Our target is uroporphyrinogen-III synthase: MPGEVAPVRLLLTRPRAQADDWVRRMAALDVPTASLPLIDIAPAADPAGLAQAWSALPATDLAMFVSPNAVEHFFDRCRADGGQDAWPDRTWAATVGPGSARALVERGVPEARIVQPPAEADSLDSEHLWPELCRVAGADWTGRRALLVRGDGGREWLGDRLREAGATVSAVSVYRRACPVLDAPGRRLLREALEAPDRHVWLFSSSEAIGHLDSLEQGTRDPAAPPSDPLPMPADWGRVRALATHERIAARARALGVGHVVLVRPDAAAVAAGFRMLSGSTLESPT

We start from this 82-residue helical minibinder: SEELKEMLLDILLESLKIEVETGSEAEAKRKTRESVRRKAAEFGISARQIRGAAEQLYQEYEYDLDGQEVLDFIEEIAKEME

Co-folded model of the target and the binder:
């Protein structure tokens, strides 16, 4: 048992729906991983409103999807409700990115009903989408209905253009972010990461994930705090090493007390390089 | 374009450095505005192009960044450039 060296692992904290892609990308770069989702991507808070948006789709002139995630969640909800698969003949589907357009095609939206910025546009965005939409569907939207399909955000610009052109514009949220409920394997992994900080490098991809850790910490330190599952053991955040993909995320991790935070670009190669740097810089270095 | 996305990512990383050095989110945001505007002027990049790059960044990193906050912040900068 002395001399047995457990490998250092990259601890992924991304939502489970996105974890498999990152596990695959890290494995391709010889980075061992473990996945501890600290945010769930959950069904929409208003499932009746989402169901109504689906059932009204044949009477909707345009559905604009802000992201590939918006497409996925919108169509997944229809399938879960036992709804129809066919895209209505008269309804335009609009998006700005090729990933979203591909997602629409994969879900059975006819390419002839998909509007995107022109391929030659110097930027694939809402400002290049609007003229193309006007070209194929007309610029006068009086008496027409448009639906913005989104999660937590996106630009309001296109909705404003549609309203100015006379459309009735509504929006539907197709998912929400939620605090995860850790099962027994997840709580065991969290304990292992806290017990052996020198065997893990955390990847933080969201400030909310760190906020959930902060809540668990508060529950451990103050039993009178609002209900949350406590940490499975006390944390020595000063010994924790982490990569963060954005300055706000890094700042949040430092506020939690994480002792070693490195900012990395949110791409696989940058994450792998950061992981190797922190793994090679073990442990006897001054803090 | 891809180049503009890279520029925005680089500037956001520099914002963290400033925040760590000063302990001030307000100072980091001020310096970030200055950097975006300076680079935009240097390379002839319009407010419209900055907005477009931020929208592409949002789509790629929707869950990974606090993407709406980044999008809103870039919109503020773009309005100041007009």
């Amino acid at each position: 048992m002395p001399g047995e060296v457990a490998p250092v692992r990259l601890l992924l904290t991304r939502p489970r729906a996105q974890a498999d892609d990152w596990v695959r990308r890290m494995a391709a770069l010889d980075v061992p991983t473990a996945s501890l989702p600290l945010i769930d991507i959950a069904p929409a808070a208003d499932p009746a409103g989402l169901a109504q948006a689906w059932s009204a789709l044949p009477a909707t002139d345009l559905a604009m999807f802000v992201s590939p995630n918006a497409v996925e969640h919108f169509f997944d909800r229809c399938r879960a409700d036992g709804g129809q698969d066919a895209w209505p003949d008269r309804t335009w589907a609009a998006t700005v990115g090729p990933g979203s357009a591909r997602a629409l095609v994969e879900r059975g939206v006819p390419e002839a009903r998909i509007v995107q910025p022109p391929a030659e546009a110097d930027s694939l965005d809402s400002e290049h989408l609007w003229p193309e939409l006007c070209r194929v569907a007309g610029a006068d939207w009086t008496g027409r209905r448009a639906l913005l399909v989104r999660g937590d955000g996106g630009r309001e610009w296109l909705g404003d253009r549609l309203r100015e052109a006379g459309a009735t514009v509504s929006a539907v949220s197709v998912y929400r972010r939620a605090c995860p409920v850790l099962d027994a394997p997840g709580r065991r992994l969290l304990r292992e990461a806290l017990e052996a900080p020198d065997r893990h490098v955390w990847l933080f991809s969201s400030s909310e994930a760190i906020g959930h850790l902060d809540s668990l910490e508060q529950g451990t330190r103050d039993p009178a705090a609002p209900p949350s599952d406590p940490l499975p053991m006390p944390a020595d955040w000063g010994r924790v090493r982490a990569l963060a993909t954005h300055e706000r995320i890094a700042a949040r991790a430092r506020a939690l007390g994480v002792g070693h935070v490195v900012l990395v670009r949110p791409d696989a190669a940058a994450v792998a390089a950061g992981f190797r740097m922190l793994s090679g810089s073990t442990l006897e270095s001054p803090t | 374009s891809e180049e503009l996305k890279e520029m925005l990512l680089d500037i956001l990383l520099e914002s963290l450095k400033i925040e760590v050095e000063t302990g001030s989110e307000a100072e980091a945001k001020r310096k970030t505005r200055e950097s975006v505007r300076r680079k935009a002027a240097e390379f002839g990049i319009s407010a419209r192009q900055i907005r477009g790059a931020a929208e592409q960044l949002y789509q790629e990193y929707e869950y990974d960044l606090d993407g709406q906050e980044v999008l809103d912040f870039i919109e503020e900068i773009a309005k100041e450039m007009e």

The site is mostly loops and helices, with plenty of charge. The binder's first helix lies against target Glu247 and Arg265, its third runs past target Ser126 and Glu127, and the following loop and fourth helix reach target Arg14, Tyr175, Ser207 and Arg248. Every structure and outcome here is computed, and none has been measured.

## Round 1: position 39

We put leucine in place of binder Lys39, and predicted binding is far better than at the start. Neither side chain, on the second helix, steadily touches the target. The pose shifts, however, bringing binder Leu13 and Leu16 against target His246, and binder Lys17 against target Glu247. The benefit may be indirect, perhaps through packing within the binder. This becomes our working design.

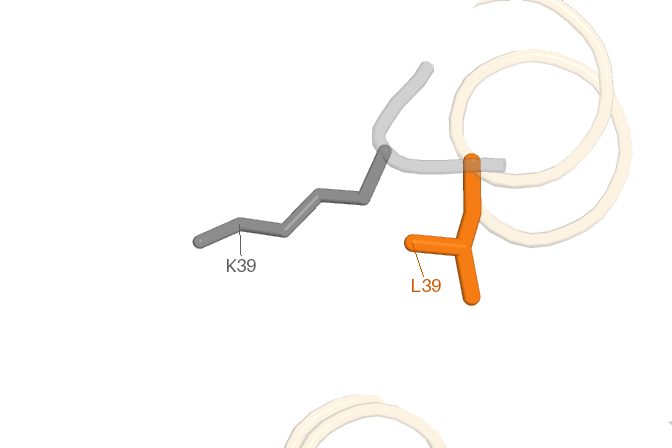
Leucine in place of binder Lys39, old side chain gray and new orange, with no target residue (otherwise blue) near enough to draw. Only one of the repeated predictions is pictured each time, with dashes for its possible hydrogen bonds; the description keeps to bonds found in a majority of the models.

## Round 2: position 13

Serine in place of binder Leu13 computes as strongly negative for binding. This first-helix leucine rests against target His246, whereas serine only grazes it and target Glu247. Serine is probably too small and polar to cover that ring. We keep leucine.

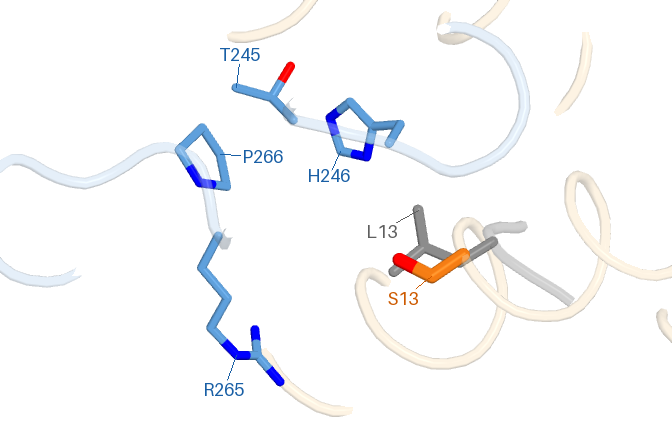
Serine in place of binder Leu13, with target Thr245, His246, Arg265 and Pro266.

## Round 3: positions 48 and 59

The model suggests that isoleucine in place of binder Arg48, with glutamate in place of Gln59, leaves binding about the same. Both sit on the third helix. Isoleucine gives up the salt bridge to target Glu127 but still leans against it, so that bridge seems dispensable. Either residue at 59 merely brushes target Val66 and Val96. Neither swap is kept.

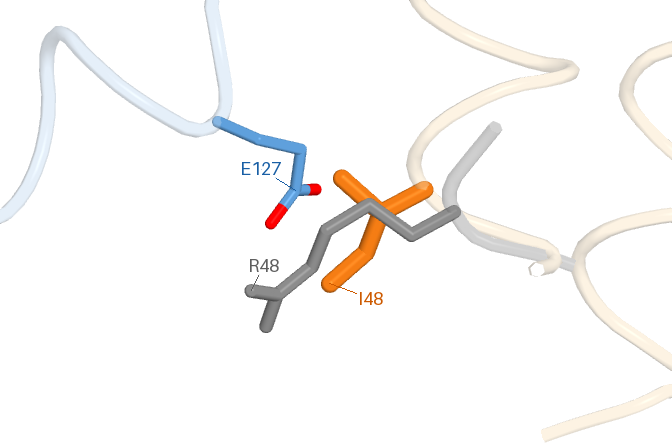
Isoleucine in place of binder Arg48, beside target Glu127.

## Round 4: positions 6, 17, 20 and 61

With glycine in place of binder Glu6, tyrosine in place of Lys17, arginine in place of Val20 and methionine in place of Tyr61, predicted binding is far worse. Position 6 loses its salt bridge to target Arg265, and 61 its packing against target Pro266. In a different pose, positions 17 and 20 leave target Glu247: tyrosine hydrogen-bonds to target Arg77, and arginine pairs with target Asp40. The new contacts apparently don't compensate, and we discard the set.

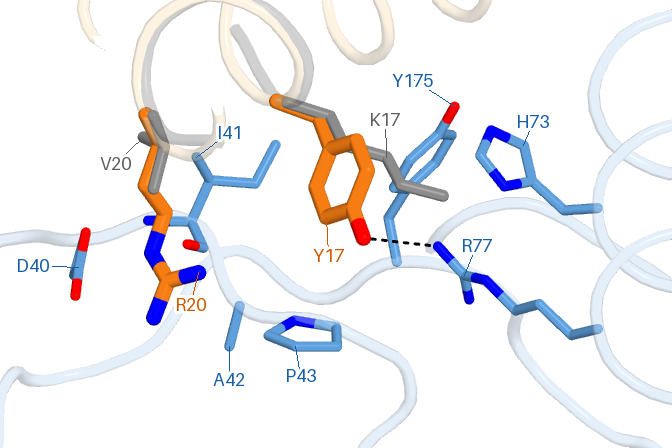
Arginine and tyrosine in place of binder Val20 and Lys17, near target Asp40, Ile41 and Arg77, with the old binder laid onto the new pose.

## Round 5: positions 13 and 66

Next comes histidine in place of both binder Leu13 and Asp66; against the working design, the prediction is far worse. Position 13 again loses its close fit against target His246. On the fourth helix, Asp66 hydrogen-bonds to target Ser207 and His246, while its replacement only skims target Glu208. Either loss could matter, and we keep neither swap.

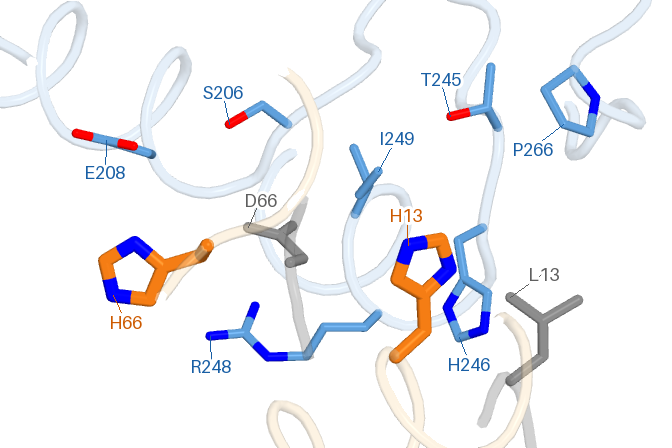
Histidines in place of binder Asp66 and Leu13, with target Ser206, Glu208 and His246.

## Round 6: position 17

For glutamate in place of binder Lys17, the computed effect on binding is strongly negative. Lysine lies against target Glu247, which would plausibly repel another acid. Glutamate pairs with target Arg248 instead, the pose shifts, and binder Glu6 and Asp10 lose their salt bridges to target Arg265. So a new bridge can cost existing ones. Lysine stays.

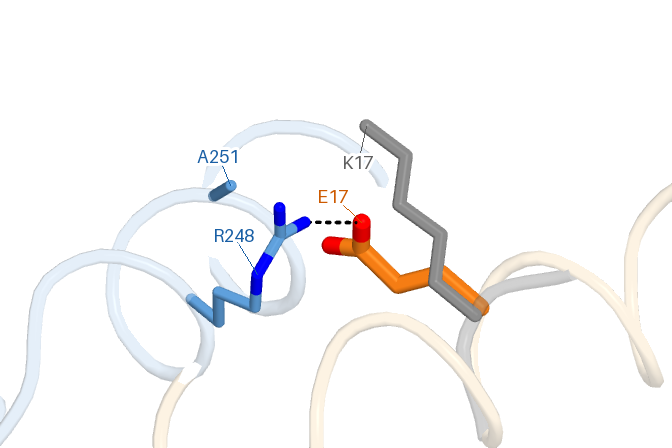
Glutamate in place of binder Lys17, near target Arg248 and Ala251, with the old binder laid onto the new pose.

## Round 7: position 64

The modeled complex suggests that glutamate in place of binder Asp64 hardly changes binding. In this loop, the longer acid preserves the salt bridge to target Arg14 and the contact with target Pro15, and also reaches target Ser206. The extra length seems to buy little, so we stay with aspartate.

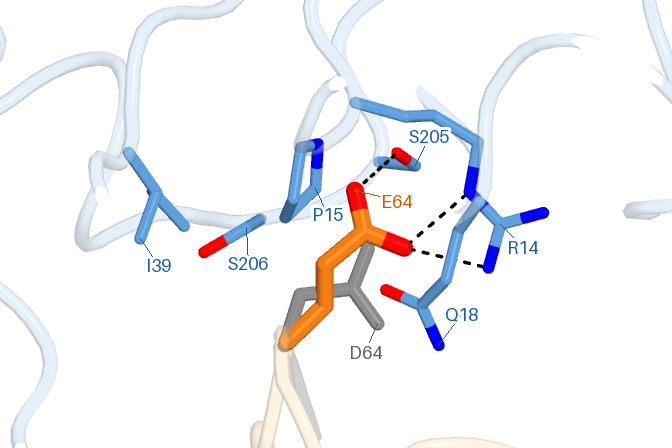
Glutamate in place of binder Asp64, with target Arg14, Pro15 and Ser206.

## Round 8: positions 10, 17, 19 and 48

With leucine in place of binder Asp10, methionine in place of Lys17, arginine in place of Glu19 and serine in place of Arg48, expected binding is far worse. The original Asp10, Glu19 and Arg48 form salt bridges with target Arg265, Arg248 and Glu127 respectively, and Lys17 touches target Glu247. Lost charge pairing is a plausible cause, but the variant cannot be placed reliably. We drop all four.

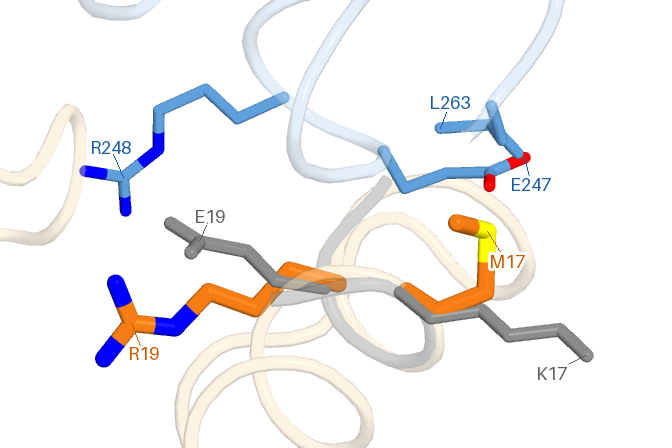
Methionine and arginine in place of binder Lys17 and Glu19, laid onto the earlier pose beside target Glu247, Arg248 and Leu263.

## Round 9: positions 21 and 62

Now take arginine in place of binder Glu21 and aspartate in place of Glu62: predicted binding is far worse than the working design's. Glu21 sits near like-charged target Glu247, while Glu62 reaches from the loop to hydrogen-bond with target Ser67, Asn69 and Tyr175. Aspartate may be too short for that, but with paired swaps and no trustworthy pose, this is a guess. Both are set aside.

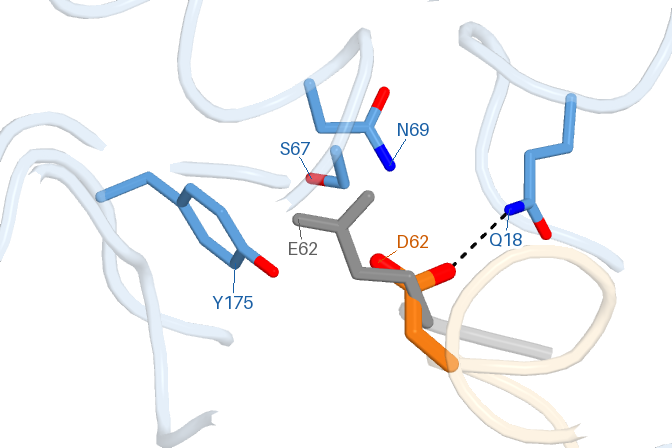
Aspartate in place of binder Glu62, with target Gln18, Ser67, Asn69 and Tyr175.

## Round 10: position 64

Serine in place of binder Asp64 computes as roughly flat for binding. The salt bridge to target Arg14 disappears, and serine scarcely reaches target Ser205 and Ser206. Together with round 7, this suggests the position doesn't need a charge. The working design is unchanged.

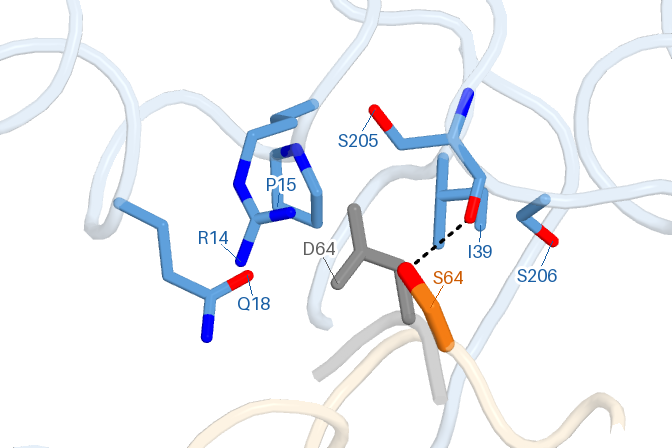
Serine in place of binder Asp64, with target Arg14, Ser205 and Ser206.

## Round 11: positions 65 and 75

The model suggests that lysine in place of binder Leu65, with aspartate in place of Glu75, tightens binding. Both are on the fourth helix. Leucine has no steady partner, whereas lysine lies along target Arg177 despite their like charges. The shorter acid retains the salt bridge to target Arg155. Elsewhere, binder Asp66 gains a bridge to target Arg248 as binder Asp64 trades target Arg14 for His246. We can't credit either swap alone, and both go forward.

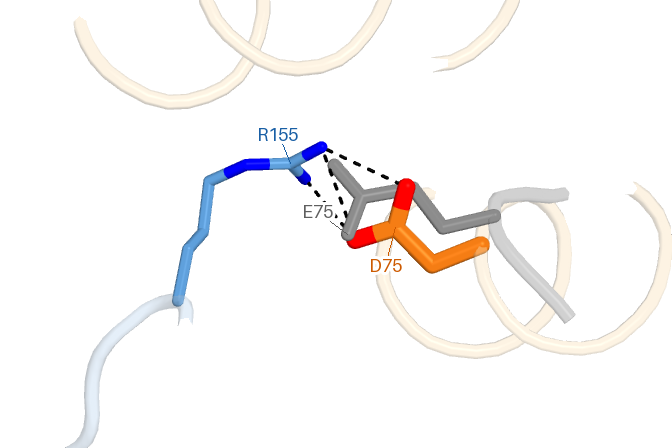
Aspartate in place of binder Glu75, beside target Arg155.

## Round 12: positions 60, 64, 65 and 71

With lysine in place of binder Glu60, leucine in place of Asp64, glutamine in place of Lys65 and aspartate in place of Leu71, predicted binding is far worse. Leucine's side chain cannot reproduce Asp64's hydrogen bond to target His246, and the lysine against target Arg177 is gone. Glu60 and Leu71 make only glancing contact to begin with. Without a dependable pose the cause stays open, and we keep none of these.

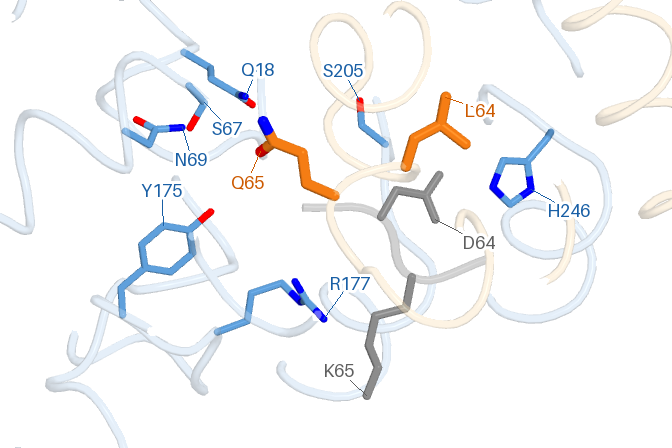
Glutamine and leucine in place of binder Lys65 and Asp64, laid onto the earlier pose near target Arg177, Ser205 and His246.

## Round 13: positions 17, 25, 64 and 67

We put arginine in place of binder Lys17, lysine in place of Glu25, serine in place of Asp64 and alanine in place of Gly67; against the working design, the prediction is better. Arginine preserves a positive side chain against target Glu247. Position 25, previously out of contact, brings a like charge near target Arg248, serine loses the hydrogen bond to target His246, and alanine loses glycine's faint touch there. These contacts don't explain the gain, though binder Arg51 switches its salt bridge from target Glu127 to Asp160. All four go forward.

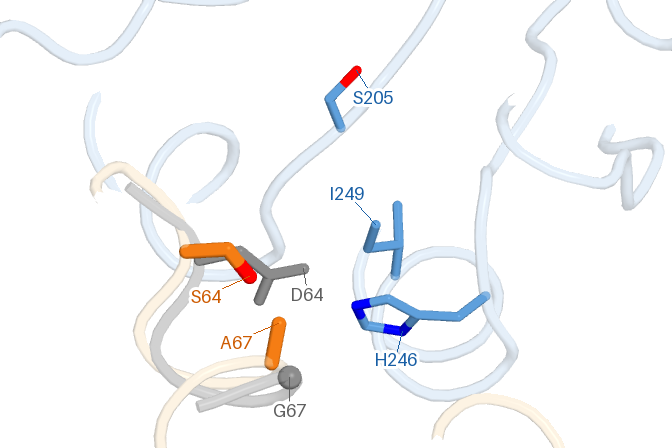
Serine and alanine in place of binder Asp64 and Gly67, with target Ser205, His246 and Ile249.

## Round 14: position 72

Arginine in place of binder Asp72 computes as strongly negative for binding. This fourth-helix aspartate forms a salt bridge with target Arg155. Arginine finds no steady partner and the binder adopts a different pose, plausibly because attraction has become repulsion. We keep aspartate.

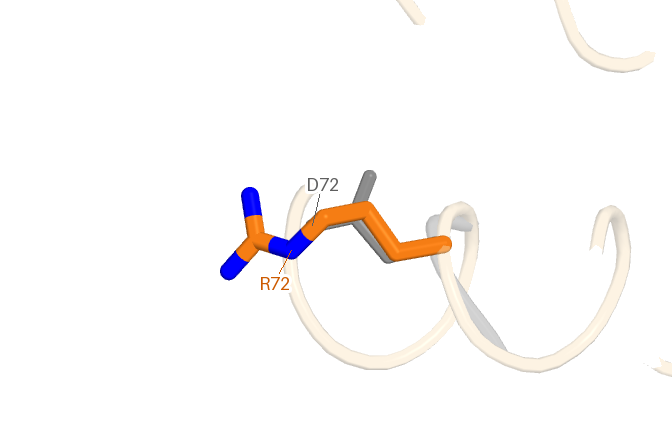
Arginine in place of binder Asp72, with the old binder laid onto the new pose and no target residue near enough to draw.

## What the predictions favor

The best design comes from round 13, includes the swaps of rounds 1 and 11, and is predicted to bind far better than the start: SEELKEMLLDILLESLRIEVETGSKAEAKRKTRESVRRLAAEFGISARQIRGAAEQLYQEYEYSKDAQEVLDFIDEIAKEME

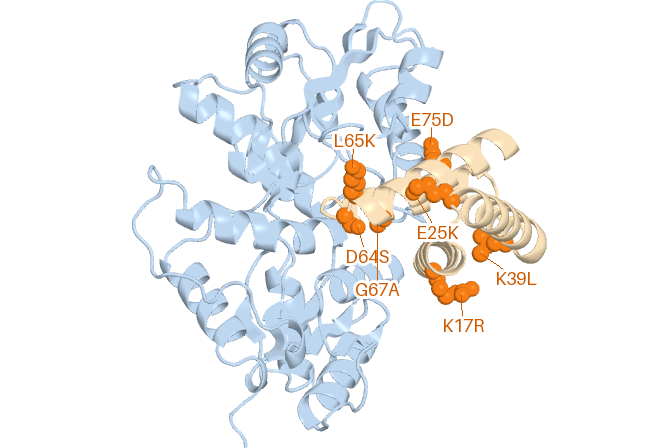
The final complex, target pale blue and binder pale orange, with side chains changed from the start as orange spheres.

So what does this target want? Single swaps give the clearest evidence. The predictions favor leucine at binder 13 against target His246, a positive side chain at 17 beside target Glu247, and an acid at 72 facing target Arg155. They also favor leucine at 39, outside the interface.

Grouped swaps and contacts point, less firmly, to binder acids at 6 and 10 for target Arg265, at 19 for target Arg248 and at 75 for target Arg155. They likewise support binder Glu62 bonding to target Ser67, Asn69 and Tyr175, binder Asp66 bonding to target Ser207 and His246, and binder Lys65 along target Arg177. There is more freedom at binder 48, 59 and 64.

What the predictions discourage is a small polar residue at binder 13, reversed charge at 17 or 72, and removing several charge pairs at once.